The site on this Streptomyces UTRA domain-containing protein posed a mixed chemical problem: its strands placed nonpolar side chains beside charged ones, and nearby loops and a short helix offered backbone groups for hydrogen bonding. The binder was a nanobody, numbered sequentially along its chain, as was the target. All structures and outcomes reported here were computational predictions, not experimental measurements.

Target sequence: MAERLAIEPGSAVMKTEYVFLADGQPIQSSVSYEPLDLTEGAEIELPEEGRYTNTGVITRMDAIDVHITRVSEEVTIRPPRAAESDLLQIEPGVHVFHIRRTFSTDERPVETADIIIPGDRYSLTYEFRVTDEDDPATV

Starting nanobody: QVQLQESGGGLVQAGGSLRLSCKASGILLDFNFVTWYRQAPGKERELVALILISGLSLTVDSVKGRFTISRDNVQNTVYLEMNNLKPEDTAVYYCNAVLGGGYHEYWGQGTQVTVSS

Folding the sequences together gives this model.
């Protein structure tokens, strides 16, 4: 975790954990980490308290002049850990999508998250535009 | 408060197309991902498609090759483009968004899609 946030090992972080449901069935879990040296003493230090509780990371960080300019997502397909299987009610042999997302300013990472989605119901899909919208020669 | 508003539903003939929109009142990049669900009469709400911040999308097999999810971070809108519609696609379609770093999720009010044979 410290490496993903570019902070010294043992540095204090805010850890926030979620499970999301559709019709009572768990569909994903999320664990978010924010360095406390950015948020300590600010209204946004506890993401579930204050006037920004109904906003996400970009809006919360903007409130303290921390302007996120970059996001990265690393997607791994792997077997679930035991705790993930219990939390998400995953059948044996089902793999998960493990998404590591990191928000950064130009200077540093400011939040990183582990998002777990059971993978037995999804296809991975890509769609790209292969021509410029404004190029009439590509008709 | 974040609000999600779906639009673009309606009545269409089988084989036709519709484009649904889910507009967020806040910054779309605040969400871990945005998901389209649907609920047919007498059935449970089912997942249709999901799109990550990066634009990477996941779809269910029943709509694979027919439905495409996309996002426009400038307009704070997620789209579901539905092609080659079948009567079994008839449902109320909902968008759902889950905040990153927070514990809140949001649902739109739903938009009716009806595919006549």
């Amino acid at each position: 975790m410290a490496e993903r946030l570019a902070i010294e090992p043992g540095s204090a972080v805010m850890k926030t954990e979620y499970v999301f449901l559709a019709d009572g069935q768990p569909i994903q879990s999320s664990v978010s980490y924010e360095p406390l040296d950015l948020t300590e003493g600010a209204e946004i230090e506890l993401p579930e308290e204050g006037r920004y509780t109904n906003t996400g990371v970009i809006t919360r960080m903007d409130a303290i002049d921390v302007h996120i300019t970059r996001v990265s997502e690393e997607v791994t397909i792997r077997p679930p850990r035991a705790a993930e299987s219990d939390l998400l009610q995953i059948e044996p042999g089902v793999h998960v999508f493990h998404i590591r997302r990191t928000f950064s300013t130009d200077e540093r990472p400011v939040e990183t998250a582990d998002i777990i989605i059971p993978g037995d119901r999804y296809s991975l899909t890509y769609e790209f535009r292969v021509t410029d919208e404004d190029d009439p020669a590509t008709v | 408060q974040v609000q999600l508003q779906e639009s673009g539903g309606g009545l269409v003939q089988a084989g036709g197309s519709l484009r649904l929109s889910c507009k967020a009142s806040g910054i779309l990049l605040d969400f871990n991902f945005v998901t389209w669900y649907r609920q047919a009469p007498g059935k449970e709400r089912e997942l249709v498609a999901l799109i990550l911040i990066s634009g990477l999308s996941l779809t269910v097999d029943s709509v694979k090759g027919r439905f495409t999810i996309s996002r426009d971070n400038v307009q704070n809108t997620v789209y579901l483009e539905m092609n080659n519609l079948k009567p079994e696609d008839t449902a109320v379609y909902y968008c759902n968004a889950v905040l990153g770093g927070g514990y809140h999720e949001y649902w739109g009010q739903g938009t009716q899609v009806t595919v006549s044979s």

Each trial was compared with the parent sequence, the best design up to that point. Residues belong to the binder unless assigned to the target.

Our calculations indicated that L99G, in CDR3, disfavored complex formation. Leu99 had rested against target Asn54 and Thr55, whereas glycine kept no steady contact. Losing that packing and loosening the loop probably both mattered, and leucine was retained.

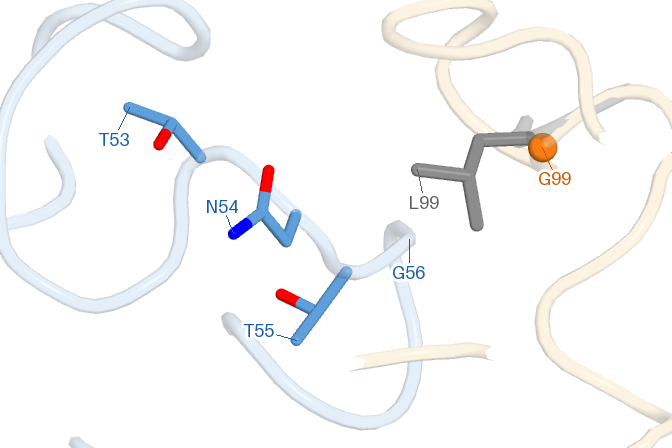
L99G beside target Asn54, Thr55 and Gly56, with the old side chain gray, the new one orange and target residues blue. Here and below, any dashes link polar atoms that lie close in one sampled model; the text follows the consensus of the predictions, so the two can differ.

Y103G, also in CDR3, improved predicted affinity and entered the parent sequence. Tyr103 had packed against target Tyr18 and Glu48, with a backbone hydrogen bond to the former, while glycine only grazed the area. These losses did not explain the gain, although glycine may have relieved strain.

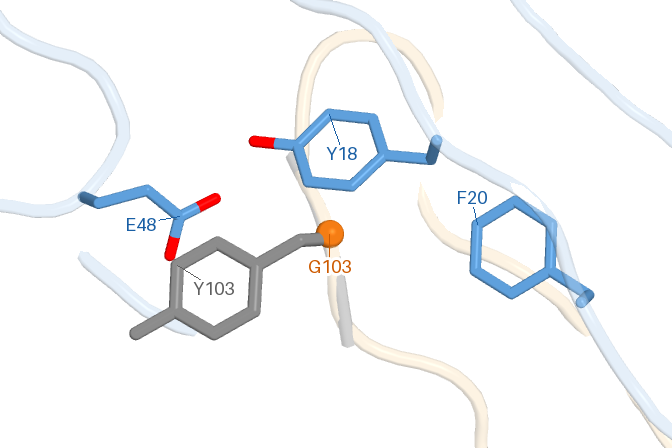
Y103G with target Tyr18, Phe20 and Glu48.

When L56N and L58Y were applied to CDR2, predicted binding fell sharply, and both were dropped. Leu56 had covered target Val75, Leu124 and Tyr126, but polar Asn56 merely brushed Tyr126. Leu58 had reached target Phe97, Tyr122 and Leu124, of which the larger Tyr58 kept only Leu124. Reduced hydrophobic burial was the likely cause.

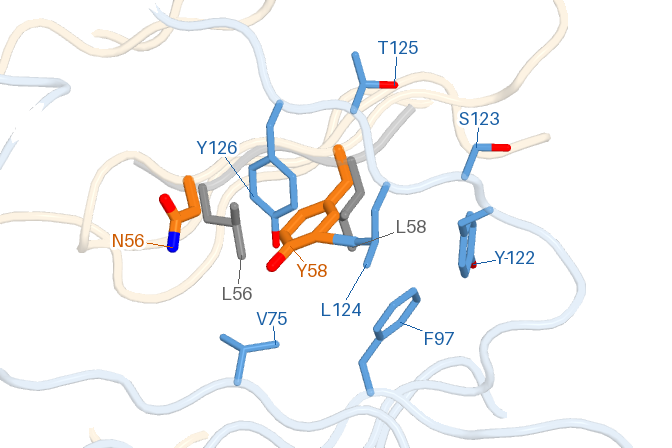
L56N and L58Y with target Val75, Phe97, Tyr122, Leu124 and Tyr126.

The CDR2 pair L52F and I53L was calculated to disfavor the complex and was not kept. Position 52 retained target Ile99 and traded Glu73 for Ile117. Position 53 retained target Phe103, traded Val71 for Arg101 and gained a backbone hydrogen bond to Glu73. This reshuffling offered no clear explanation.

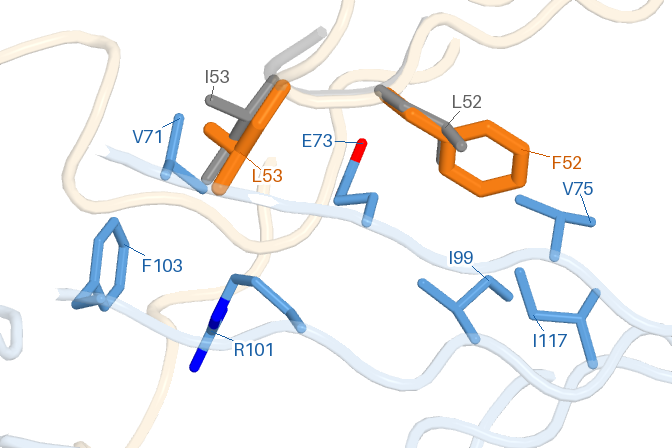
L52F and I53L with target Val71, Glu73, Ile99, Arg101, Phe103 and Ile117.

Predicted affinity worsened greatly with L52T and L56M, leaving the parent sequence unchanged. Thr52 hydrogen-bonded to target Glu73 but gave up leucine's packing there and on Ile99, while Met56 kept the partners of Leu56. The polar bond may have been poor compensation for nonpolar contact, though methionine's flexibility could also have contributed.

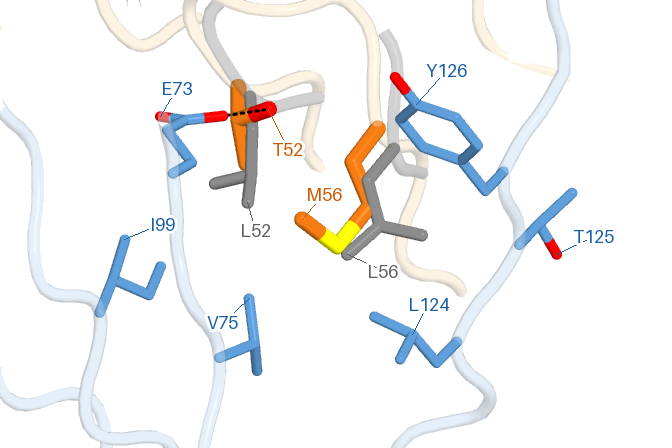
L52T and L56M with target Glu73, Val75, Ile99, Leu124 and Tyr126.

With D30E in CDR1, predicted binding went down, and the change was set aside. Asp30 had hydrogen-bonded to the backbone of target Gly56, Ile58 and Thr59 and to the Thr59 side chain, an arrangement resembling a helix cap. Glu30 held no steady contact, and Asn32 lost target Arg101 and Ile115. In this sequence, the longer acid apparently unsettled the loop.

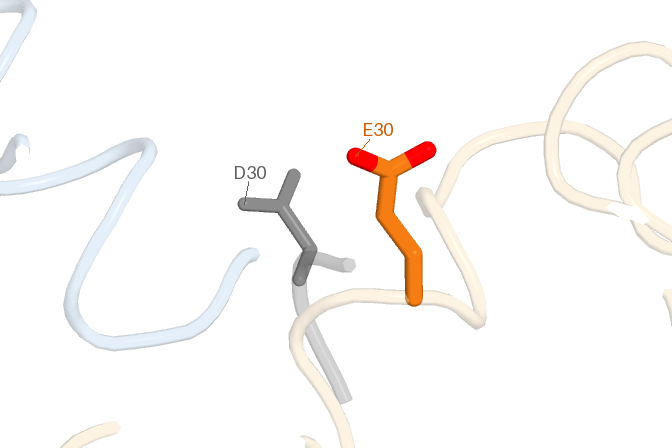
D30E, with the old binder laid onto the new pose and no target residue close enough to be drawn.

Calculations indicated that G101D and G102R, in CDR3, strongly disfavored binding, so neither was adopted. The glycines had made only light contact. Asp101 formed a salt bridge with target Arg60 but lay near Glu34, while Arg102 hydrogen-bonded to target backbone, including Pro47 and Thr55, but approached Arg60. Like-charge repulsion and lost flexibility may have outweighed the added contacts.

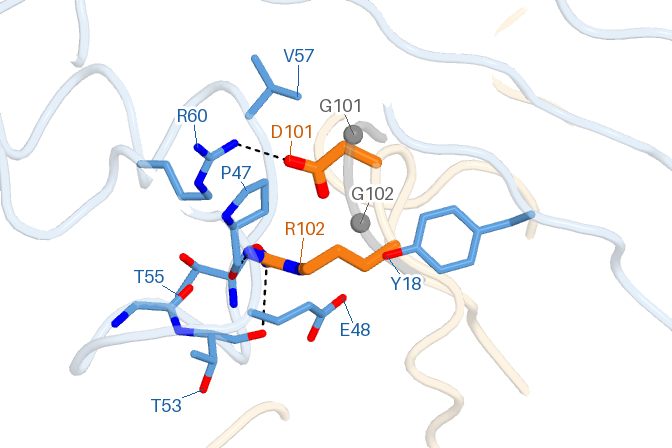
G101D and G102R with target Tyr18, Pro47, Glu48, Thr55, Val57 and Arg60.

N32D in CDR1 and S57A in CDR2 together improved predicted affinity and were carried forward. Asn32 had hydrogen-bonded to target Arg101 and touched Ile115, whereas Asp32 formed a salt bridge with Arg101 and a hydrogen bond to target Tyr18. Position 57 showed only glancing contacts in this comparison. Charge pairing was a plausible explanation, although neither change was tested alone.

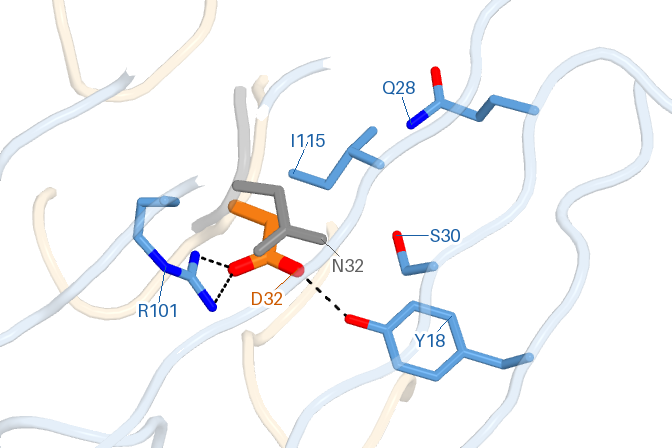
N32D with target Tyr18, Arg101 and Ile115.

Applying I27S to CDR1 lowered predicted binding, so isoleucine stayed. Ile27 had lain against target Ile58, a nonpolar contact that the small, polar serine did not maintain.

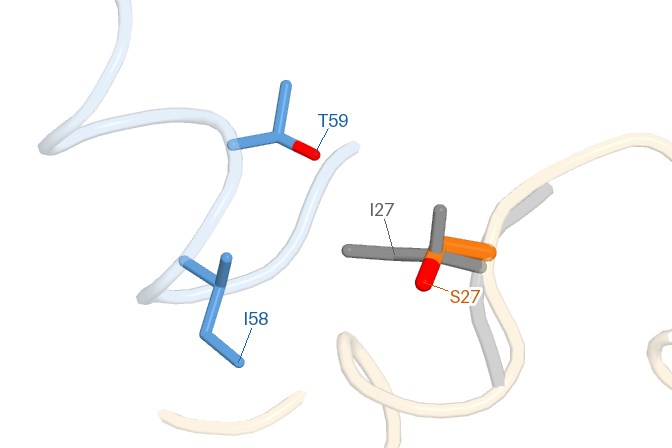
I27S with target Ile58 and Thr59.

D30E combined with L50I, in CDR2, was calculated to favor the complex, and both joined the parent sequence. Glu30 kept aspartate's hydrogen bonds, added one to the target Val57 backbone and packed against target Ile58. Ile50, like leucine, contacted target Tyr122. Since D30E alone had been unfavorable earlier, its effect appeared to depend on context, possibly on Ile50 or the newly introduced Asp32.

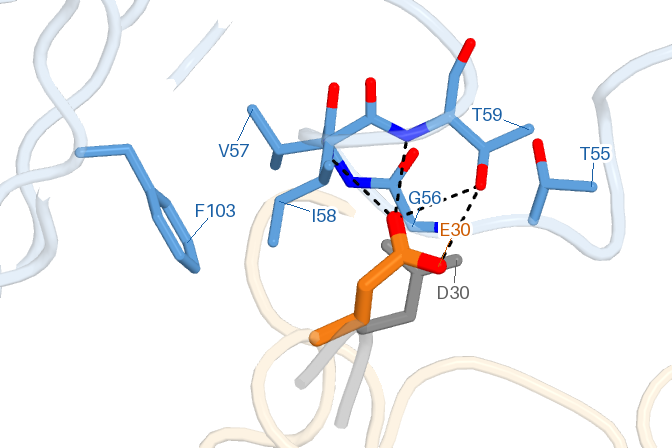
D30E with target Gly56, Val57, Ile58 and Thr59.

Predicted affinity was maintained with L52Y in CDR2 and H104K in CDR3, which were not adopted. Tyr52 kept leucine's contacts with target Ile99 and Ile117, lost Glu73 and hydrogen-bonded to Gln28. Lys104 preserved histidine's hydrogen bond to target Asn54. An aromatic ring thus seemed tolerable at position 52.

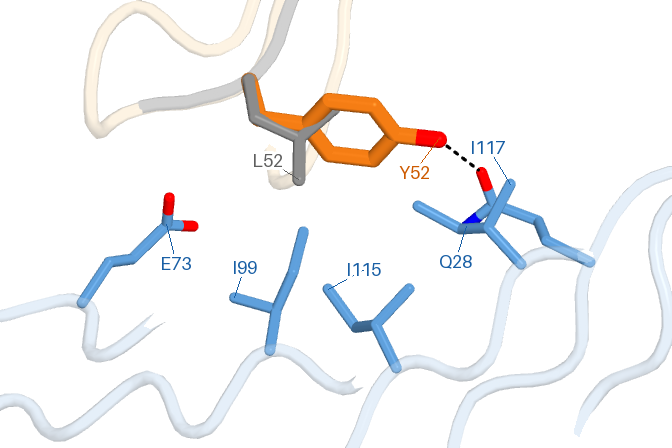
L52Y with target Gln28, Glu73, Ile99 and Ile117.

When L56I in CDR2 and V98L in CDR3 were introduced, predicted binding dropped steeply, and both were discarded. Position 56 still contacted target Val75 and Leu124, and position 98 target Phe20. However, Gly55 and Ala57 lost their backbone hydrogen bonds to target Tyr126. Altered side-chain shape may have shifted CDR2, but neither change was isolated.

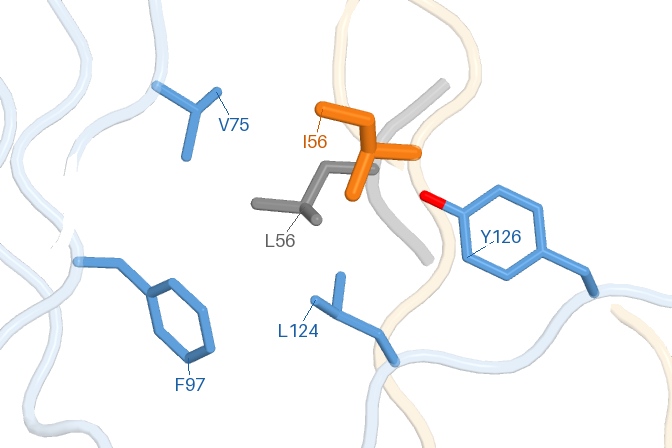
L56I with target Val75, Phe97, Leu124 and Tyr126.

Calculations indicated that D32L and F33W, in CDR1, strongly disfavored complex formation, and they were not kept. Asp32 had paired with target Arg101, and Phe33 had packed against target Phe20 and Gln28. The variant could not be placed reliably on the target. Leucine could not form the salt bridge, and tryptophan may have been too bulky.

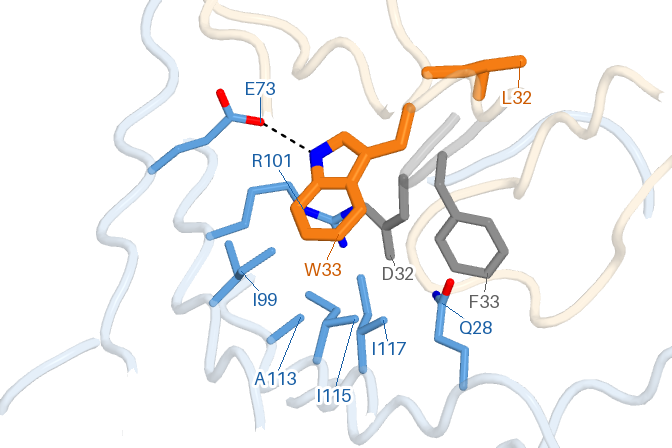
D32L and F33W with target Gln28, Arg101, Ile115 and Ile117.

I53V and A57G, in CDR2, greatly worsened predicted affinity and were dropped. The shorter Val53 kept target Val71 but lost Arg101. Gly57 retained the backbone pairing with target Thr125 but lost alanine's packing and backbone bond to Tyr126. Trimming both residues probably loosened the loop's fit.

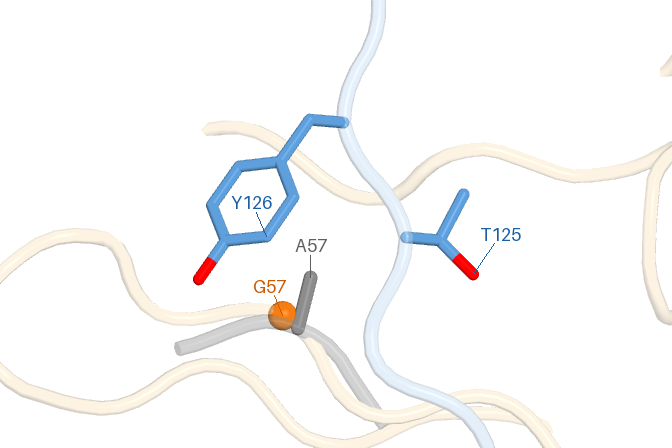
A57G with target Thr125 and Tyr126.

With H104K alone, predicted binding stayed about level, and histidine was retained. Its hydrogen bond to target Asn54 gave way to a faint lysine contact, suggesting that this bond contributed little.

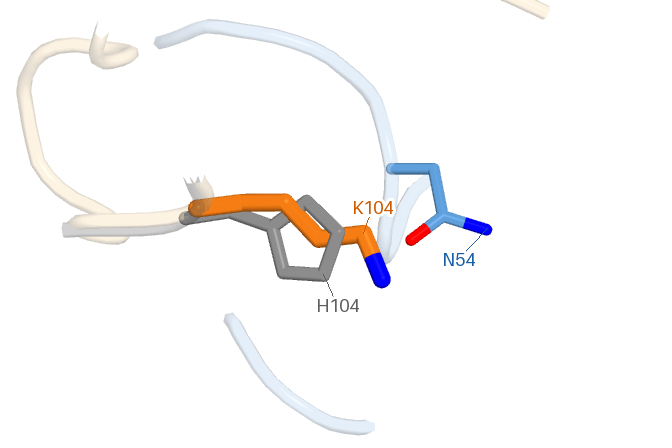
H104K with target Asn54.

The CDR3 changes G101V and Y106S were calculated to disfavor the complex and were not adopted. Val101 packed against target Pro47 and Val57, which glycine had only skimmed, but Ser106 lost tyrosine's hydrogen bond to the target Asn54 backbone. Gly55 and Ala57 also lost their bonds to target Tyr126. These losses may have outweighed the new packing.

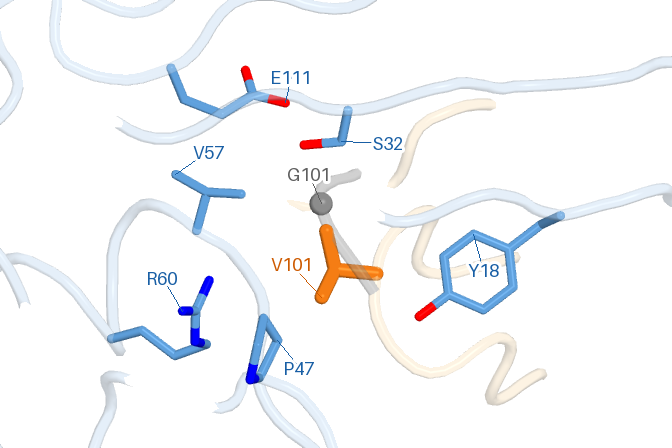
G101V with target Tyr18, Pro47 and Val57.

The best design carried D30E, N32D, L50I, S57A and Y103G. Its predicted binding was far better than that of the starting nanobody, and its interface was modelled with confidence.

Final nanobody: QVQLQESGGGLVQAGGSLRLSCKASGILLEFDFVTWYRQAPGKERELVAIILISGLALTVDSVKGRFTISRDNVQNTVYLEMNNLKPEDTAVYYCNAVLGGGGHEYWGQGTQVTVSS

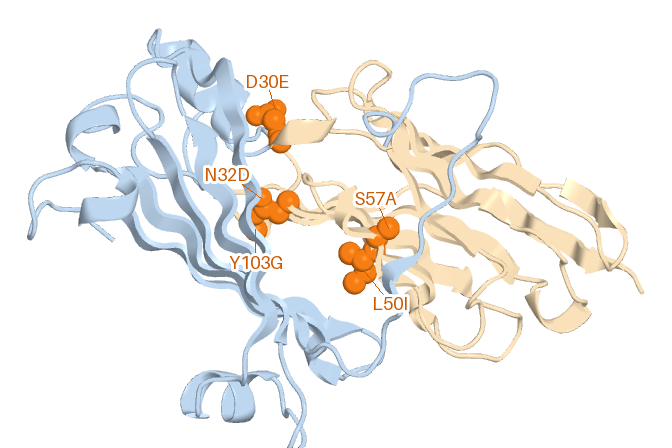
The final complex, with the target pale blue, the binder pale orange and side chains that differ from the start as orange spheres.

Overall, the predictions favored a closely fitted, largely aliphatic CDR2. Leu52 and Ile53 covered target Ile99, Ile117 and Val71, while Leu56 and Leu58 covered target Val75, Phe97, Tyr122 and Leu124. Ala57 and Thr59 paired through their backbones with target Thr125 and Ser123. In CDR1, the preferred design placed an acid at position 30 against the start of the target helix, aspartate at 32 beside target Arg101, and nonpolar Ile27 and Phe33 against target Ile58 and Phe20, respectively. CDR3 fared best with Leu99 and glycines at 101 to 103, while position 104 accepted histidine or lysine.

The predictions argued against removing nonpolar side chains at positions 27 and 99, shrinking or adding polarity to CDR2's hydrophobic core, replacing Leu56, and crowding positions 101 and 102 with charge or bulk. Several of these preferences rested on paired changes and so remained tentative for individual residues.